The target is an esterase from Actinomycetes: MPTPSGQYVVQGEILRKYADADGPSGPLGTPISNELPAPNGGHYSKFQTGVIYWSPRTGAHILSGAIRAAWESSGGPDGPLGYPVSDQRPIPGGSVVDFEHGTITDTGGQPQIVTR

The starting binder is an antibody Fv: VH: QVQLVQSGAEVKKPGASVKVSCKASGYTSTFVFMNWVRQAPGQGLEWMGEILFYFGVTYYDEKFQGRVTMTRDTSISTAYMELSRLRSDDTAVYYCARLKLGRRGSEIYWGQGTTVTVSS VL: DIQMTQSPSFLSASVGDRVTITCRASQSIRDKLAWYQQKPEKAPKRLIYKASTLASGVPSRFSGSGSGTEFTLTISSLQPEDFATYYCQQLLGNVHTFGQGTKLEIK

Modelled complex:
Amino acid sequence: MPTPSGQYVVQGEILRKYADADGPSGPLGTPISNELPAPNGGHYSKFQTGVIYWSPRTGAHILSGAIRAAWESSGGPDGPLGYPVSDQRPIPGGSVVDFEHGTITDTGGQPQIVTR
Amino acid sequence: QVQLVQSGAEVKKPGASVKVSCKASGYTSTFVFMNWVRQAPGQGLEWMGEILFYFGVTYYDEKFQGRVTMTRDTSISTAYMELSRLRSDDTAVYYCARLKLGRRGSEIYWGQGTTVTVSS
Amino acid sequence: DIQMTQSPSFLSASVGDRVTITCRASQSIRDKLAWYQQKPEKAPKRLIYKASTLASGVPSRFSGSGSGTEFTLTISSLQPEDFATYYCQQLLGNVHTFGQGTKLEIK
Repeated sequence: MPTPSGQYVVQGEILRKYADADGPSGPLGTPISNELPAPNGGHYSKFQTGVIYWSPRTGAHILSGAIRAAWESSGGPDGPLGYPVSDQRPIPGGSVVDFEHGTITDTGGQPQIVTR
Repeated sequence: QVQLVQSGAEVKKPGASVKVSCKASGYTSTFVFMNWVRQAPGQGLEWMGEILFYFGVTYYDEKFQGRVTMTRDTSISTAYMELSRLRSDDTAVYYCARLKLGRRGSEIYWGQGTTVTVSS
Repeated sequence: DIQMTQSPSFLSASVGDRVTITCRASQSIRDKLAWYQQKPEKAPKRLIYKASTLASGVPSRFSGSGSGTEFTLTISSLQPEDFATYYCQQLLGNVHTFGQGTKLEIK
């Protein structure tokens, strides 16, 4: 199979999410990893400016910036939040991502984690 | 606005092949899936397959595996669907459709349809 | 392949009625469902995507609900232009199956 960037394999729901985000000319840029397995039955693919994480429960969602960093630092898919269940959405003064077991809110580069 | 313009109606004999084209115009990205859907007279919609324009990656419904080939030419923004070994029950209107679930929502565009008639 | 079953297959109703059409998937498709309206001799028009999001330009009398395996399209007050055939389509994974359709006729 040809690769989306010519070097790295991205497929399935992650490829569809990447296409929906305008692929190589979109905000994620080009892939920098193959699709790789992740804990608890998921997969992920890395891009120049972010990552798409997928699980069969949650589907594919984009993480980047401070929210991605905070989530990965708290254990990522193995951590208390689980996988992302939403894309990043705006809120007054920042953005938020919903996870299986909580949220991460970023205002001014200072992410705040709420577990449930 | 994206527009999808399909090639004209075709009349074919059983055993022949047909190749339907679908040209995209307007502002378009090549990193999108083009879908092919058909509808026989008096019947429901039947998804046949799709192609990712940029890389040419294809996914086909099992029903058409082995008879359908989807291709594209990115230089002229055109997708193609070829169906071989035609039978009378392949008589249908064939549509191309573009689905995009961008960051701000979802857009879909349908071609006008191409009638393919298979008769002896 | 994921099977999509619509009910009813056929529905007769009057202008002003509230109409409900359901679609059941053979396995969870999360929110990856779209609803289409098709009039004779025309290409389908998408009404709803992601189960409940109204497509641009679609009247607010149309609404969608559900997730997982059970989904509903509702028309809150039927208008003369709403007599058509309605289809659901699942978009999970690589193969995107349509339901068999629901034909909505004027009583």

Residues are numbered sequentially along each chain, not by an antibody scheme. All structures and outcomes here are computational: prediction, not an assay, decides each comparison.

The site is a short target helix, running roughly from Glu13 to Ala21, and the loops beside it. In the starting design, heavy-chain Phe31 and Phe33 lie against target Leu15 and Ala19, and heavy-chain Glu50 forms a salt bridge with target Arg16. Heavy-chain Lys100 and Arg103 pair with target Asp22, just beyond the helix, while light-chain Arg30 pairs with target Glu13. Each trial alters the best design so far, called the incumbent.

## Trial 1: light-chain I29V

Light-chain I29V, applied to the starting design, yields a binder predicted to be about equivalent. The change shortens a CDR-L1 side chain by one carbon, and neither version has a steady contact with the target. Elsewhere, heavy-chain Leu101 stops packing against target Asp20, at no evident cost. The starting design remains the incumbent.

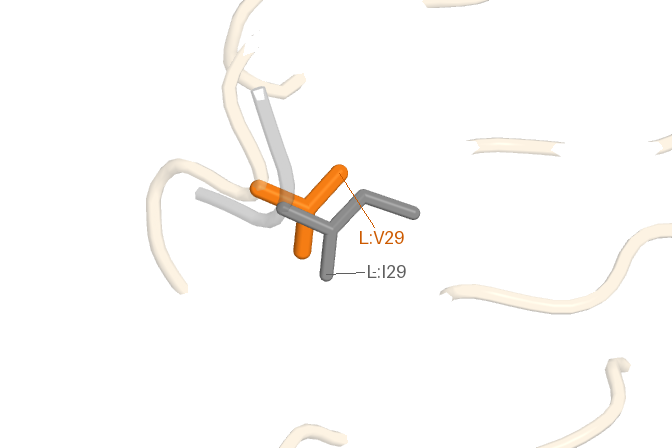
Light-chain I29V, with the old side chain gray and the new one orange; target residues, blue in these close-ups, are too distant to appear here. In every panel, a dashed line is a polar contact in that particular model; only those that persist from model to model count as bonds in the text.

## Trial 2: heavy-chain K100R

Once heavy-chain K100R is made, the modelled interaction is preserved much as in the incumbent. Lysine and arginine both offer a positive charge from CDR-H3, and both form the salt bridge with target Asp22. Heavy-chain Val57 gains contact with target Leu15, while heavy-chain Leu101 loses its packing against target Asp20. The change is not kept.

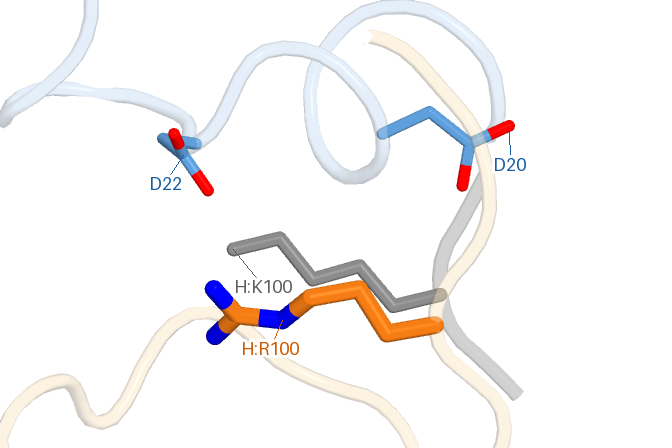
Heavy-chain K100R beside target Asp20 and Asp22.

## Trial 3: light-chain L91Y

For the light-chain L91Y variant, the interface is predicted to bind better. Neither leucine nor tyrosine at this CDR-L3 position steadily touches the target, and the gains appear on the other chain. Heavy-chain Phe55 meets target Leu15, heavy-chain Tyr59 hydrogen-bonds to the backbone of target Gly12, and heavy-chain Arg103 forms a backbone-to-backbone hydrogen bond with target Asp20. The larger ring may act indirectly, by adjusting how the heavy-chain loops sit. This variant becomes the incumbent.

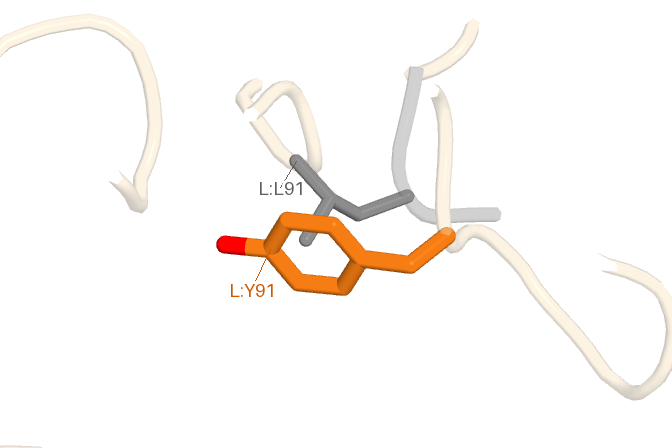
Light-chain L91Y, with no target residue near enough to draw.

## Trial 4: heavy-chain S29Y + light-chain R30S

The heavy-chain S29Y + light-chain R30S variant is expected to bind far less strongly. In the incumbent, heavy-chain Ser29 of CDR-H1 has no steady target contact, while light-chain Arg30 pairs with target Glu13. The variant cannot be placed reliably on the target. Added bulk in CDR-H1 or the missing charge could be responsible, and this trial cannot separate them. The incumbent stands.

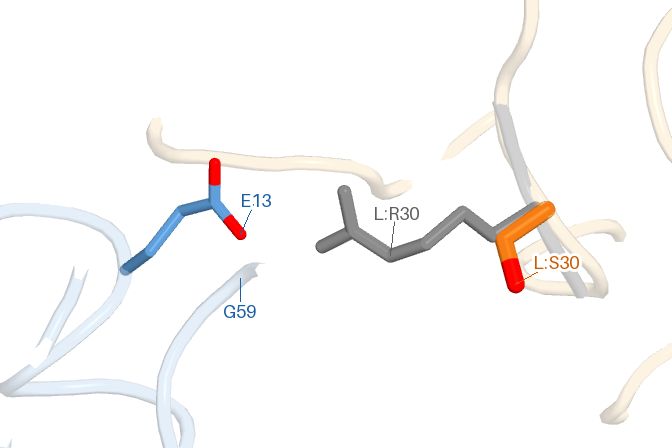
Light-chain R30S, laid onto the earlier pose, near target Glu13 and Gly59.

## Trial 5: heavy-chain R103S + light-chain R30N

The predicted affinity conferred by heavy-chain R103S + light-chain R30N trails the incumbent's by a wide margin. Heavy-chain Arg103 ordinarily lies along target Ala21, Asp22 and Pro27 and forms a salt bridge with that aspartate. Serine has neither its reach nor its charge, and asparagine cannot reproduce the light-chain salt bridge to target Glu13. No dependable pose emerges, so blaming either loss is an inference. Both changes are dropped.

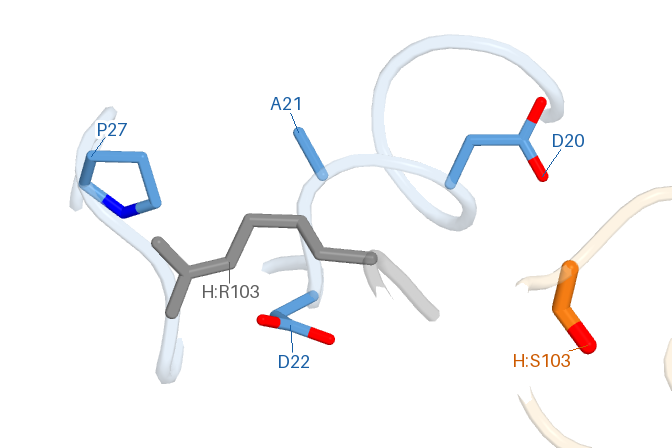
Heavy-chain R103S, laid onto the earlier pose, with target Asp20, Ala21, Asp22 and Pro27.

## Trial 6: heavy-chain L52N + light-chain V95I

Under heavy-chain L52N + light-chain V95I, the computed affinity moves upward. Heavy-chain Asn52 rests against target Leu15 as the leucine does, and light-chain position 95 has no steady target contact before or after. Elsewhere in CDR-H2, heavy-chain Phe55 gains target Val9 and heavy-chain Val57 gains target Gln11. The loop may settle more closely against the stretch preceding the helix, though neither change can be credited alone. Both are carried forward.

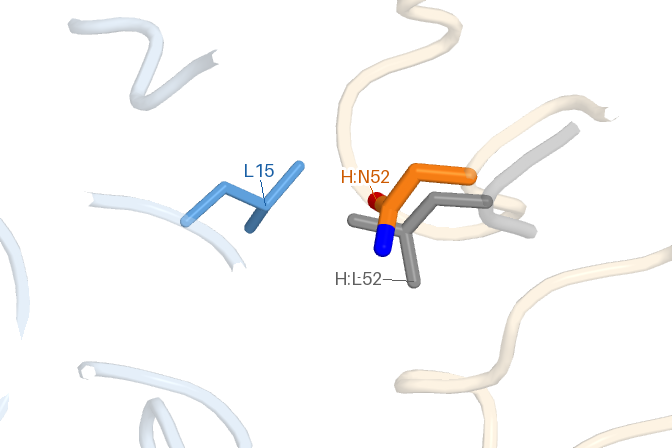
Heavy-chain L52N beside target Leu15.

## Trial 7: heavy-chain S29Y + I108E

Heavy-chain S29Y + I108E, applied to the new incumbent, yields a much looser predicted binder. Neither original residue holds the target steadily, and the variant has no trustworthy pose, so contacts do not explain the result. S29Y now appears in two large losses, which casts suspicion on it without isolating it. A new charge in CDR-H3 might also disturb that loop. Neither change is kept.

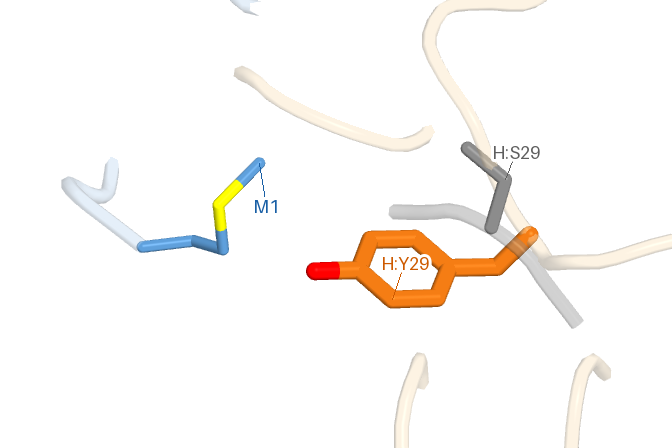
Heavy-chain S29Y with target Met1.

## Trial 8: light-chain R30S + L92H

Once light-chain R30S + L92H is made, the predicted interaction is strengthened. By this stage light-chain Arg30 only grazes target Glu13, so serine has little to give up. Neither new residue contacts the target steadily, but nearby light-chain Asn94 now packs against target Gly12, perhaps through a small shift of CDR-L3. Arginine is evidently dispensable in this setting, although which change helps is unresolved. The pair enters the incumbent.

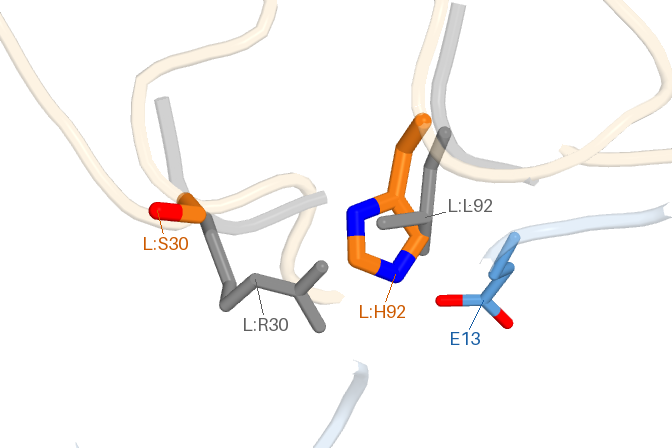
Light-chain R30S + L92H with target Glu13.

## Trial 9: heavy-chain R103P + light-chain H92L

For the heavy-chain R103P + light-chain H92L variant, the modelled interface binds far worse. Proline still touches target Asp22 but loses the salt bridge, the backbone hydrogen bonds to target Asp20 and Asp22, and the packing against target Ala21 and Pro27. Its lack of both a charge and a backbone NH plausibly explains much of this. The light-chain reversion alters no direct contact, though it may contribute. The incumbent stands.

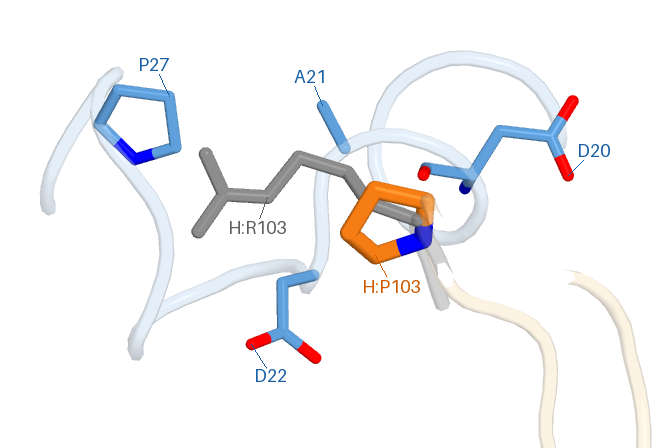
Heavy-chain R103P with target Asp20, Ala21, Asp22 and Pro27.

## Trial 10: heavy-chain R103V + light-chain H96E

The heavy-chain R103V + light-chain H96E variant is predicted to bind much less strongly. Valine merely brushes target Ala19 and Asp22, replacing none of the arginine's network. Light-chain His96 hydrogen-bonds to target Arg16, whereas glutamate makes no steady contact despite its complementary charge. Packing also disappears between heavy-chain Tyr59 and target Gly12, and between heavy-chain Leu101 and target Ala19. Either change could be costly, and both are discarded.

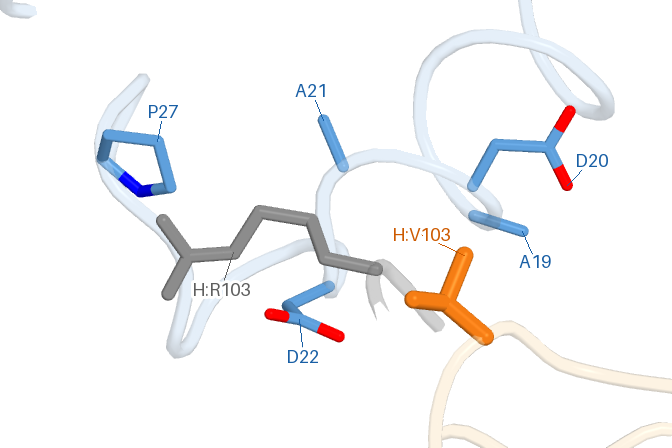
Heavy-chain R103V with target Ala19 through Asp22 and Pro27.

## Trial 11: heavy-chain F33L

The computed affinity conferred by heavy-chain F33L falls far short of the incumbent's. Heavy-chain Phe33 spans target Leu15, Arg16 and Ala19 on one face of the helix, and with leucine no reliable pose is found. Because this change comes alone, it shows that a hydrophobic side chain is not sufficient here. The broad, flat ring probably covers the helix in a way that a branched chain cannot. Phenylalanine stays.

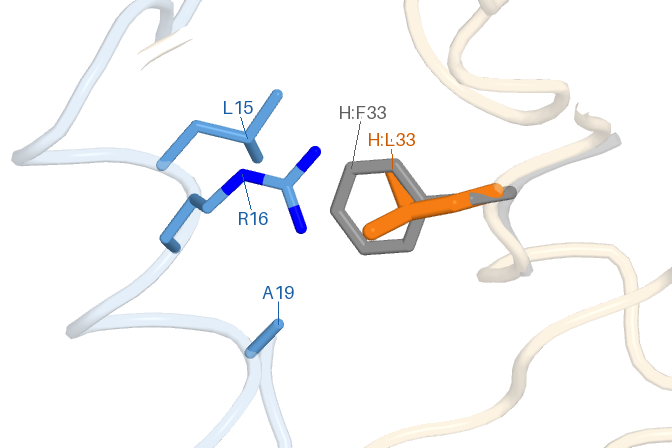
Heavy-chain F33L with target Leu15, Arg16 and Ala19.

## Trial 12: heavy-chain F33Y + R103K

Under heavy-chain F33Y + R103K, the predicted affinity moves downward. Tyrosine keeps contact with target Leu15 and Arg16 and adds a hydrogen bond to the latter's backbone, but loses target Ala19. Lysine retains the backbone hydrogen bonds and still lies against target Asp22, yet gives up the salt bridge and contact with target Ala21 and Pro27. Both conservative changes thus shed contacts, suggesting that exact shape matters as well as chemical class. Neither is kept.

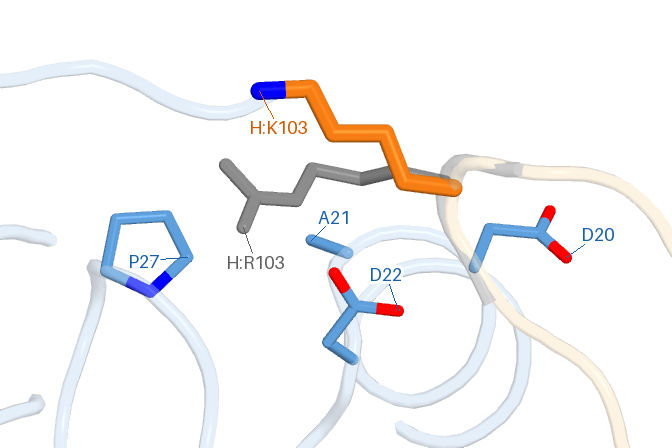
Heavy-chain R103K with target Asp20, Ala21, Asp22 and Pro27.

## Trial 13: heavy-chain F55E + light-chain H96W

Heavy-chain F55E + light-chain H96W, applied to the incumbent, yields a binder modelled as far looser. Heavy-chain Phe55 occupies a largely nonpolar patch formed by target Val9, Val10, Leu15, Tyr18 and Pro31. Glutamate, presumably costly to bury there, contacts only target Gln11. Tryptophan loses the light-chain hydrogen bond to target Arg16, and the binder adopts a different pose. The two effects cannot be separated, and the incumbent stands.

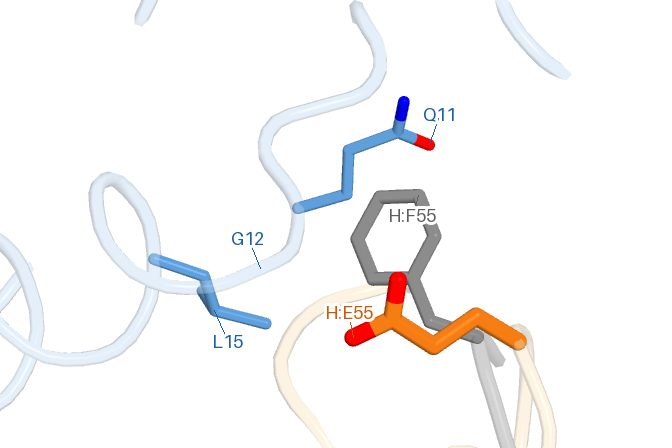
Heavy-chain F55E, with the old binder laid onto the new pose, near target Gln11, Gly12 and Leu15.

## Trial 14: heavy-chain E50V + G102R

Once heavy-chain E50V + G102R is made, the computed interaction is severely undermined. Valine removes the charge that pairs with target Arg16. Heavy-chain Gly102 skims target Ala19, Asp20 and Asp22, where arginine might suit the acidic surroundings but may lack room or distort the loop. Without a reliable pose for the variant, both explanations remain tentative. The changes are dropped.

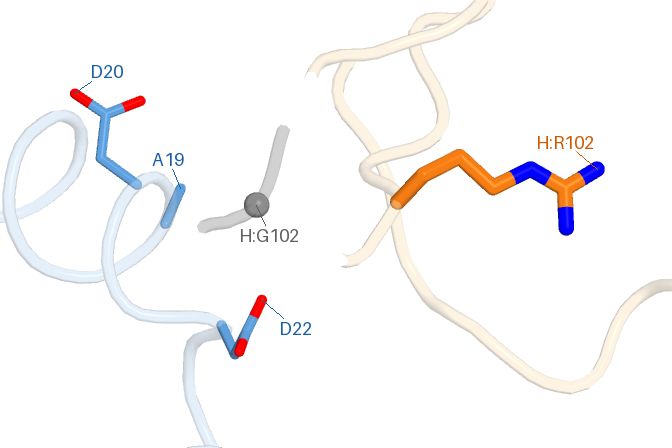
Heavy-chain G102R, laid onto the earlier pose, with target Ala19, Asp20 and Asp22.

## Trial 15: heavy-chain F33Y + V57D

For the heavy-chain F33Y + V57D variant, the interface is expected to bind far worse. The changes add a hydroxyl to the ring facing the target helix and put a charge where valine rests against target Gln11. No convincing pose results. F33Y accompanies a smaller loss in trial 12, which hints that aspartate adds a penalty, although the partner changes differ. The incumbent is retained.

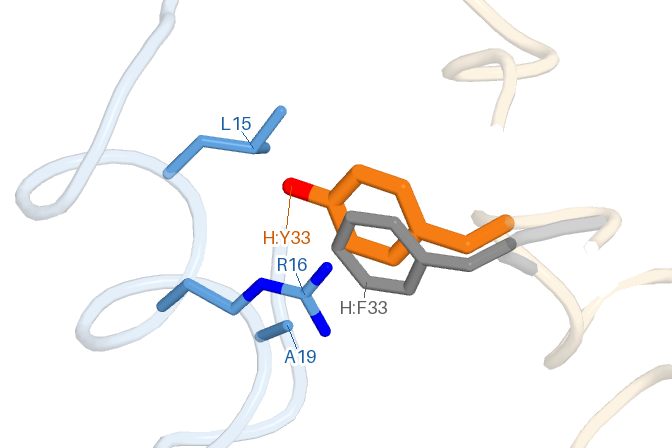
Heavy-chain F33Y, laid onto the earlier pose, with target Leu15, Arg16 and Ala19.

## Trial 16: light-chain G93D

The light-chain G93D variant is predicted to bind about as strongly as the incumbent. This CDR-L3 glycine has only glancing contact with target Glu13 and Arg16, and aspartate engages neither steadily. A charge at this edge of the site appears tolerated but finds no partner. The change is not adopted.

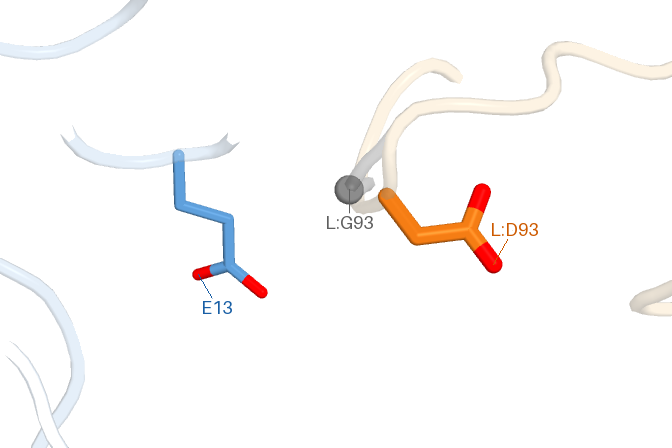
Light-chain G93D near target Glu13.

## Trial 17: heavy-chain F33R + Y54F

The modelled affinity conferred by heavy-chain F33R + Y54F lies far below the incumbent's. Arginine replaces the ring on the helix with a positive charge near target Arg16. Heavy-chain Tyr54 packs against target Gln7 and Pro24 and hydrogen-bonds to the glutamine, and phenylalanine lacks its hydroxyl. The variant cannot be placed with confidence. Trial 11 makes the loss of heavy-chain Phe33 a likely cause, but Y54F is untested alone. Neither change is kept.

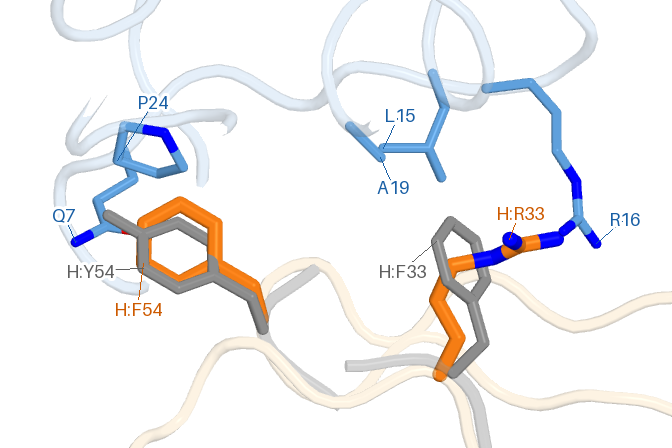
Heavy-chain F33R + Y54F, laid onto the earlier pose, with target Gln7, Leu15, Arg16, Ala19 and Pro24.

## The resulting design

The best design overall is the incumbent from trial 8: VH: QVQLVQSGAEVKKPGASVKVSCKASGYTSTFVFMNWVRQAPGQGLEWMGEINFYFGVTYYDEKFQGRVTMTRDTSISTAYMELSRLRSDDTAVYYCARLKLGRRGSEIYWGQGTTVTVSS VL: DIQMTQSPSFLSASVGDRVTITCRASQSISDKLAWYQQKPEKAPKRLIYKASTLASGVPSRFSGSGSGTEFTLTISSLQPEDFATYYCQQYHGNIHTFGQGTKLEIK

It carries heavy-chain L52N and light-chain R30S + L91Y + L92H + V95I. Its interface is modelled with confidence, and it is predicted to bind far better than the starting design.

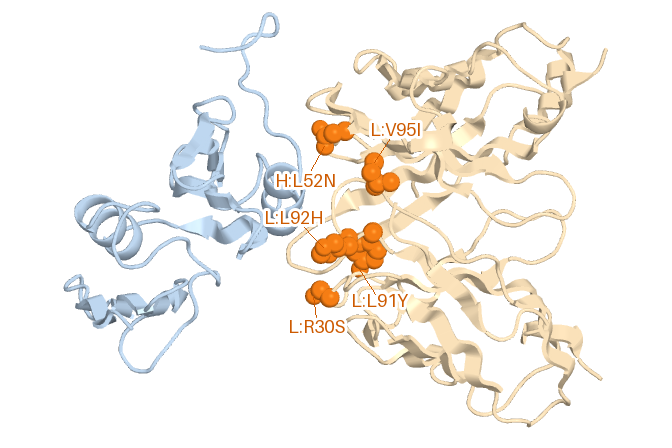
The final complex, with the target pale blue, the binder pale orange and side chains that differ from the start as orange spheres.

## What the target wants

The predictions favor aromatic cover for the helix and its neighboring loops. Heavy-chain Phe31 and Phe33 lie over target Leu15 and Ala19, heavy-chain Phe55 fills the adjacent nonpolar patch, and heavy-chain Tyr54 and Tyr59 add hydrogen bonds to target Gln7 and Gly12. They also favor well-placed polar partners: heavy-chain Glu50 and light-chain His96 for target Arg16, and heavy-chain Arg103, with its length, charge and backbone hydrogen bonds, for the region around target Asp22. Of these positions, only heavy-chain Phe33 is tested alone; the rest are inferred from contacts or paired changes.

The predictions disfavor replacing that ring or heavy-chain Arg103, even with similar residues. Variants that put acids at heavy-chain positions 55, 57 or 108, or bulk at heavy-chain positions 29 or 102, also fare poorly, always alongside another change. The favored course is to keep the central contacts and vary their surroundings, especially in CDR-L3, where a residue with no steady target contact of its own can improve the predicted fit of the others.